Q: A phenylalanine, one of a pair ending the target chain, marks this site on the cell division protein SepF homolog from Cyanophora paradoxa.

The target: MTFDYTNSFYNYDQYNNKKFDIVVLKPLKEEEIEYYLMQSLDALRINKAVVFNFEHIDYPLAQRILDSLAGATYALGGDKTCIREKLYFFVPKTVKLQAPNNETPSFF

The starting 69-residue minibinder: GGDSDYVEYDDDDPDEEIIYIYFYDEDTGNEIPLVEIRVPRNDPNTVTVTQNPETAGMTDEEIRRRARQ

Predicted complex (target, then binder):
Amino acid sequence: MTFDYTNSFYNYDQYNNKKFDIVVLKPLKEEEIEYYLMQSLDALRINKAVVFNFEHIDYPLAQRILDSLAGATYALGGDKTCIREKLYFFVPKTVKLQAPNNETPSFF
Amino acid sequence: GGDSDYVEYDDDDPDEEIIYIYFYDEDTGNEIPLVEIRVPRNDPNTVTVTQNPETAGMTDEEIRRRARQ
């Protein structure tokens, strides 16, 4: 079993847990794509956010995955933002994405 | 192959959860913060995403080159 401390897995175990739940998915091979696409859709359906990294997947398949997740996210009422090339953050409808403003703290 | 990106949770602040997404270069051990996500504990449905202005818009090749400096 592979546990990653950056995985939100810990958030499933505790009582009244208010932690923001993120599923991090990074397929390494094209044959894994359908599995990770389904995992992303399942996560969004149960109100979990998704960080999807398809840096190891070439275009045009990467574009197909992006289009599929973007379409499903939109249909569910959610939102997405690009972090960098081939790294995207998708949120379900229960999450409102806000841009920073002058009053928003930031370590940048 | 190692991961090039990872997520770190900072749960120390009583008012909000802070989540960082980093680019990690396994060859050098260097890491570059990409994004800061702030989630208020009293309203975890509202999320503020702040991109690192030094890396925003970089291609995969550019950020790998930056990490090797």

What evidence is there for each edit to the binder?

A: Structures and binding outcomes alike are computational estimates, and none has been measured.

Q: Does V7I with E17L strengthen binding?

A: Yes, predicted binding is far stronger, and both edits carry forward. Val7 rests on target Val24, whereas Ile7 grazes target Ile22, Val24 and Val51. Leu17 exchanges glutamate's contacts with target Lys19 and the Phe20 backbone for packing against target Phe9. Added hydrophobic surface plausibly suits these nonpolar partners, though neither edit can be credited alone.

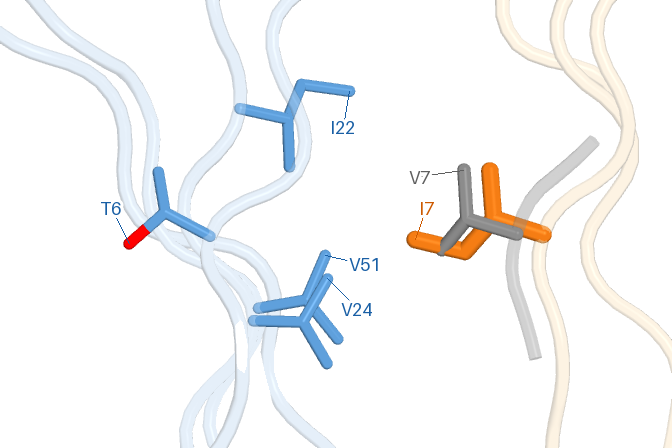
V7I beside target Ile22, Val24 and Val51, with the old side chain gray, the new orange and target residues blue. The close-ups each come from a single predicted structure, whose polar contacts are dashed; a bond that most other predictions lack is treated as absent in the text.

Q: D3P with D60L: keep or toss?

A: Either, since predicted binding is about the same, so the best design so far stands. Pro3 trades a salt bridge with target Lys26 for contact with target Phe9 and Tyr10. Leu60 loses a salt bridge to target Arg84 but removes a negative charge near target Glu55. The gains and losses may cancel.

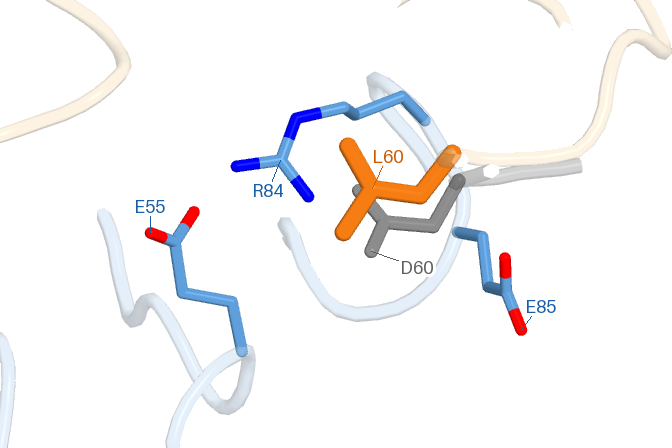
D60L with target Glu55, Arg84 and Glu85.

Q: What do S4D and V47A do to the strength of the complex?

A: They are predicted to weaken it greatly, leaving no reliable pose. Ser4 hydrogen-bonds to target Glu55, which an aspartate might repel. Val47, in the binder's fourth strand, lies against target Phe20 and Val95, and alanine may be too small to fill that space.

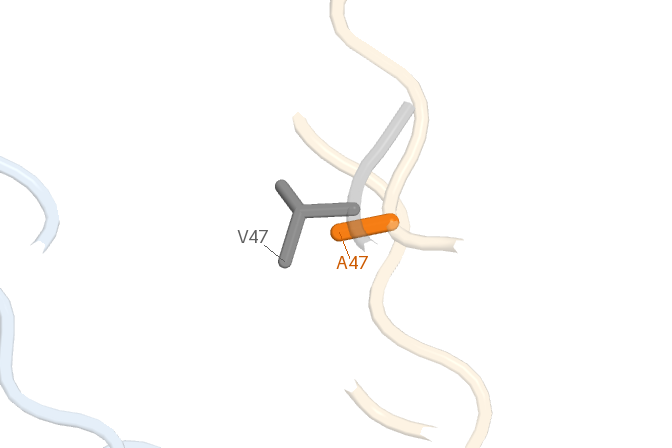
V47A, with the old binder laid onto the new pose.

Q: How does the L17A and I19F mutant fare against the best design so far?

A: It is predicted to fare far worse, and its placement is uncertain. In the binder's second strand, Leu17 touches target Phe9, while Ile19 meets target Phe9, Phe20 and Ile22. Shrinking one and enlarging the other probably spoils this hydrophobic fit.

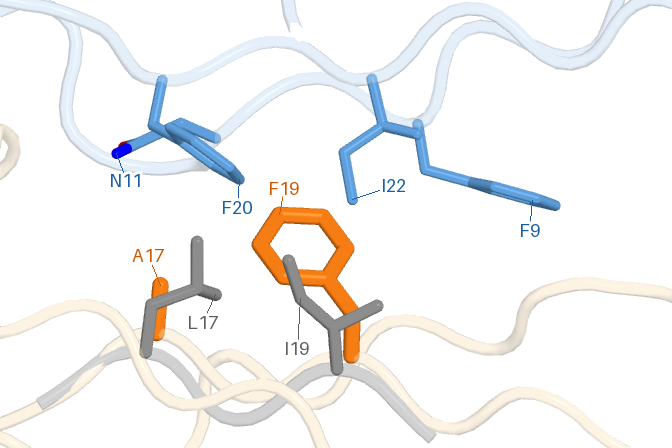
L17A and I19F with target Phe9, Phe20 and Ile22.

Q: What do G2W and D3W do to binding?

A: They sharply weaken modelled binding. Gly2 only skims the surface, while Trp2 leans on target Glu55 and His56. Trp3 forfeits the salt bridge to target Lys26, but D3P does too without net harm. Disturbance nearby may matter more, as binder Asp5 loses its hold on target Arg84 and Leu87.

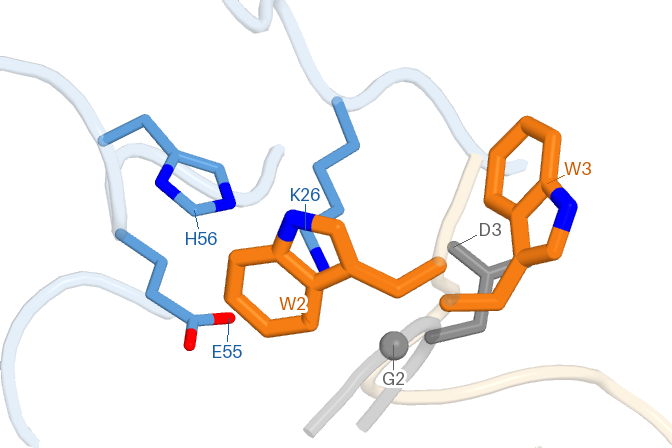
G2W and D3W with target Lys26, Glu55 and His56.

Q: Does D5Y with Y9V strengthen binding?

A: No, predicted binding gets much weaker. Tyr5 lies against target Glu55, Arg84 and Leu87, without aspartate's salt bridge to Arg84 or hydrogen bond to target Asn53. Val9 meets target Tyr10 and Tyr12 instead of Asn7 and Phe9, dropping the hydrogen bond to Asn7. The new packing apparently cannot replace the first strand's polar links.

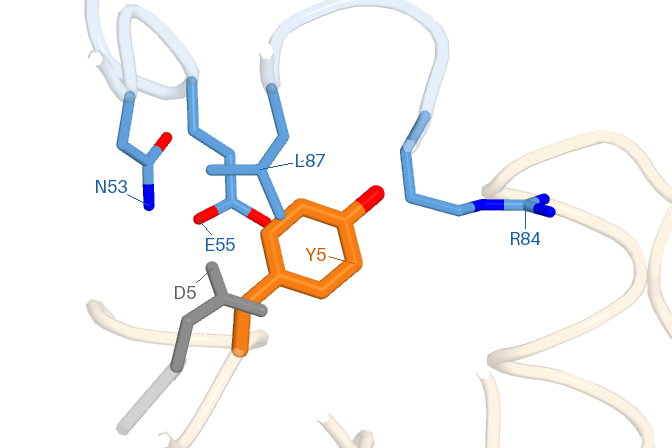
D5Y with target Asn53, Glu55, Arg84 and Leu87.

Q: V35S with E36L: keep or toss?

A: Toss, as computed binding worsens greatly. Ser35 still touches target Ile83 but offers it less nonpolar surface than valine. Leu36 stays against target Phe107 and Phe108, yet loses glutamate's contact with target Ser106 and its hydrogen bond to the Phe107 backbone. Either edit could be responsible.

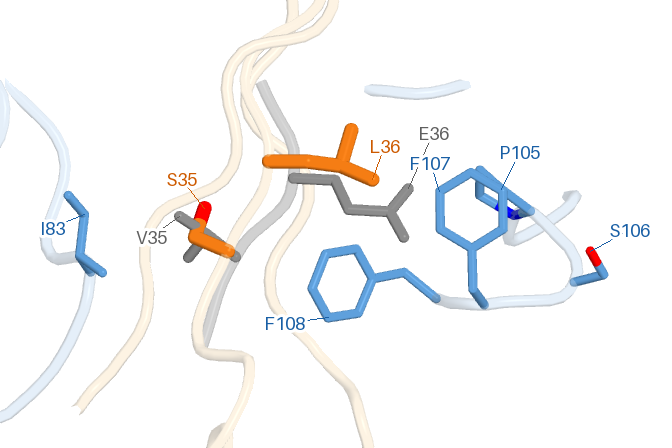
V35S and E36L with target Ile83, Ser106, Phe107 and Phe108.

Q: What do G1D and T50I do to the strength of the complex?

A: They strengthen it slightly in the prediction, and both carry forward. Ile50 keeps threonine's contacts with target Pro100 and Phe108 and adds Thr104 and Ser106. Asp1 just brushes target His56, where glycine has no steady partner. Broader packing on the target's tail seems the likelier cause, though the edits are not separated.

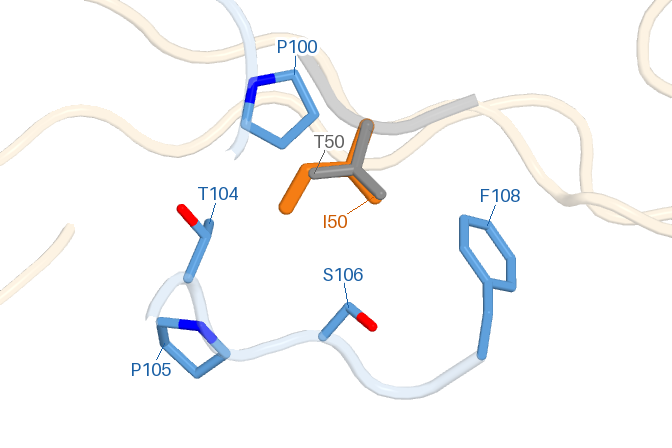
T50I with target Pro100, Thr104, Ser106 and Phe108.

Q: How does the Q51L and D60L mutant compare with the best design so far?

A: It is predicted to fare worse. Leu51 touches target Ile83 but cannot make glutamine's hydrogen bond to the backbone of target Cys82. Leu60 again gives up the salt bridge to target Arg84. Since D60L is tolerated alongside D3P, the lost hydrogen bond is a reasonable suspect.

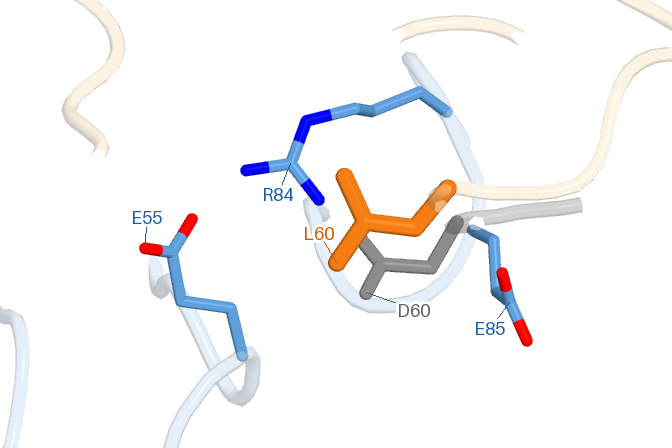
D60L near target Glu55, Arg84 and Glu85.

Q: What do T46H and Q51L do to binding?

A: They weaken predicted binding. His46 retains threonine's contact with target Gln98 and adds target Lys96. Leu51 only grazes its neighbours and again lacks the bond to target Cys82, which adds to the case for glutamine without proving it.

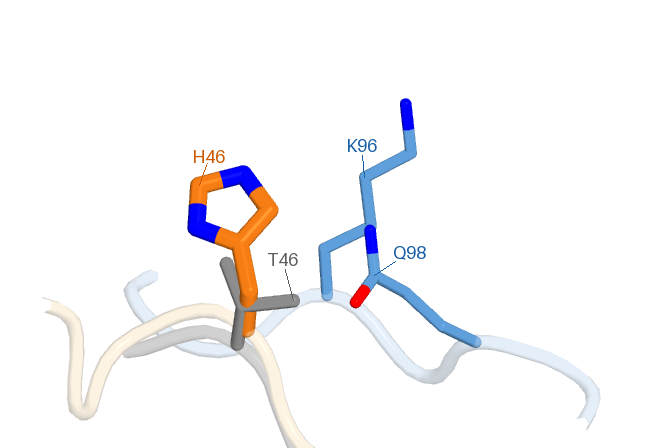
T46H with target Lys96 and Gln98.

Q: Does N30D with D60L strengthen binding?

A: No, modelled binding gets weaker. Binder position 30 has no lasting target contact before or after. Leu60 rests on target Arg84 without the salt bridge, and binder Ser4 and Asp5 lose hydrogen bonds to target Lys26 and Asn53. D60L may carry a cost that D3P offsets, but the contacts leave this unsettled.

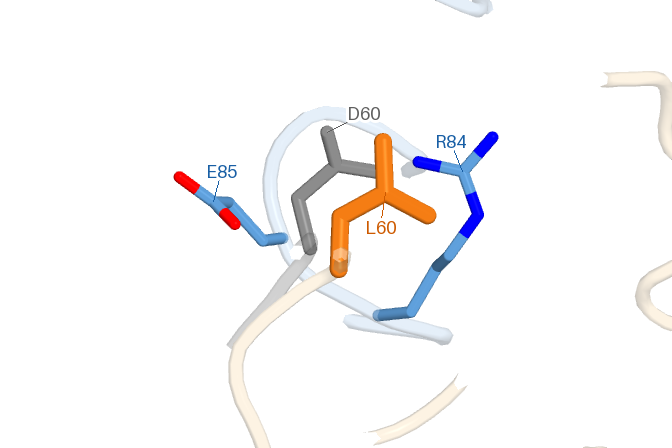
D60L with target Arg84 and Glu85.

Q: D12E with P53I: keep or toss?

A: Toss, because predicted binding is far worse. Neither acid at binder position 12 holds a steady target contact. Pro53 sits against target Phe108, whereas Ile53 meets target Pro105 and Ser106, and binder Tyr20 loses target Phe107. The rigid proline may shape a loop that seats the tail's aromatic rings.

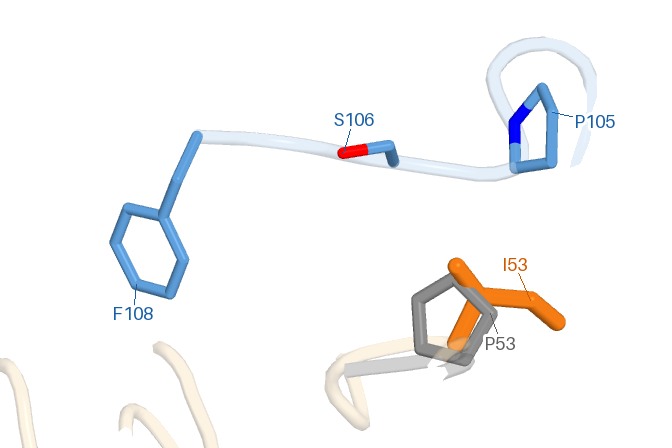
P53I with target Pro105, Ser106 and Phe108.

Q: What do E36L and I37N do to the strength of the complex?

A: They are expected to weaken it severely, and no dependable pose emerges. Leucine cannot reproduce binder Glu36's hydrogen bond to the target Phe107 backbone, and asparagine puts a polar group where Ile37 meets target Phe89. Each seems mismatched to its surroundings.

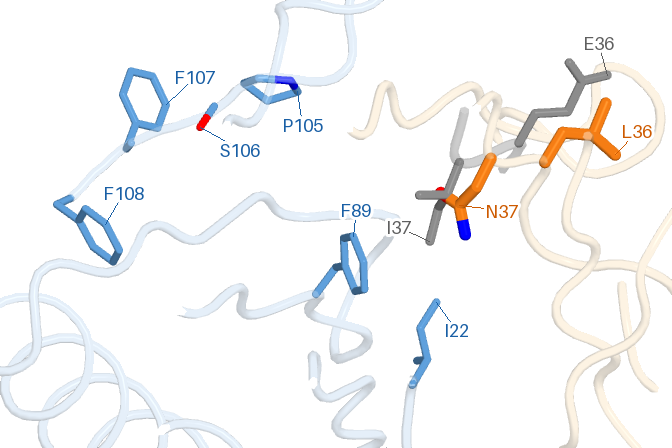
E36L and I37N with target Phe89, Phe107 and Phe108.

Q: How does the Y20V and E36M mutant fare against the best design so far?

A: Far worse by prediction, with a pose too uncertain to read. Valine lacks the ring that Tyr20 lays against target Phe107, and methionine lacks the carboxylate with which Glu36 bonds to that residue's backbone. Both could loosen the tail.

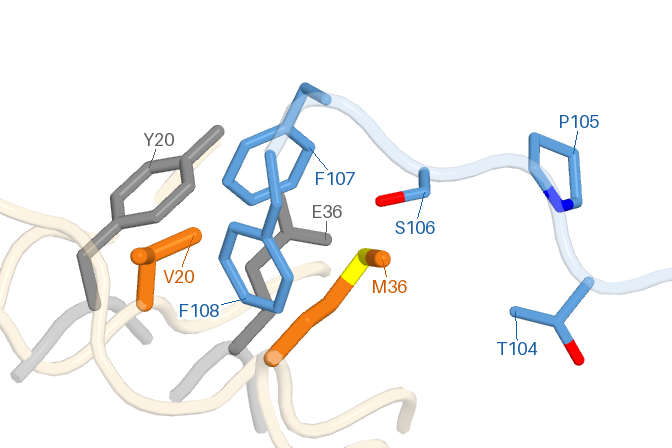
Y20V and E36M with target Ser106, Phe107 and Phe108.

Q: What do D1T and I37M do to binding?

A: They slightly strengthen predicted binding, and both are kept. Thr1 lightly touches target Asp4 instead of His56. Met37 meets target Phe89 as isoleucine does, and binder Val49 regains a backbone hydrogen bond with target Gln98, lost in the G1D and T50I mutant. Flexible methionine may fit a little better, but the contacts do not single out a cause.

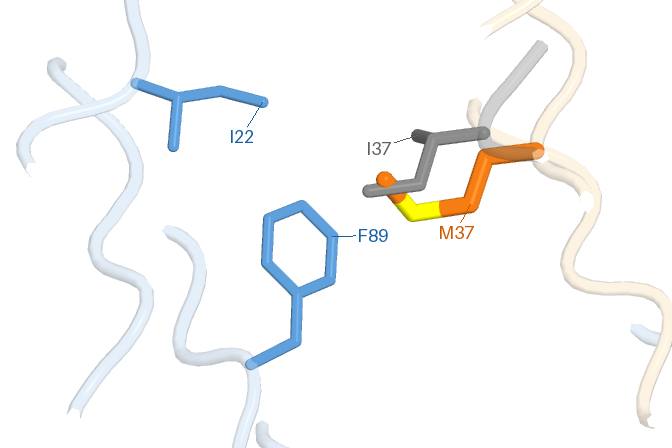
I37M with target Ile22 and Phe89.

Q: Which design is best overall?

A: The one carrying G1T, V7I, E17L, I37M and T50I, which is predicted to bind far better than the start, with a confidently modelled interface.

Its sequence: TGDSDYIEYDDDDPDELIIYIYFYDEDTGNEIPLVEMRVPRNDPNTVTVIQNPETAGMTDEEIRRRARQ

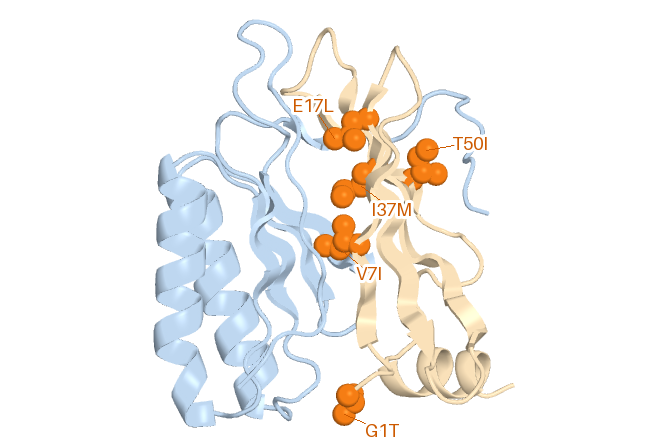
The final complex, with the target pale blue, the binder pale orange and side chains that differ from the start as orange spheres.

Q: What does this target want from a binder?

A: The predictions favor hydrophobic side chains on the target's nonpolar face: binder Ile7 against Val51, Ile19 and Val47 against Phe20, and Met37 against Phe89, with the binder's fourth strand pairing along target Lys96 to Gln98. Binder Leu17 accompanies the largest gain, though it has no steady contact in the final model. For the target's tail, they favor binder Tyr20's ring, Glu36's carboxylate, Ile50's bulk and Pro53's rigidity. They also favor polar anchors, with binder Asp5 reaching target Asn53 and Arg84, binder Gln51 reaching target Cys82 and, less certainly, binder Asp60 pairing with target Arg84.

Because the edits come in pairs, these preferences are inferences. The predictions argue against swapping those anchors or Glu36 for nonpolar groups, shrinking the hydrophobic contacts or making them polar, and placing bulky rings at binder positions 2, 3 or 19.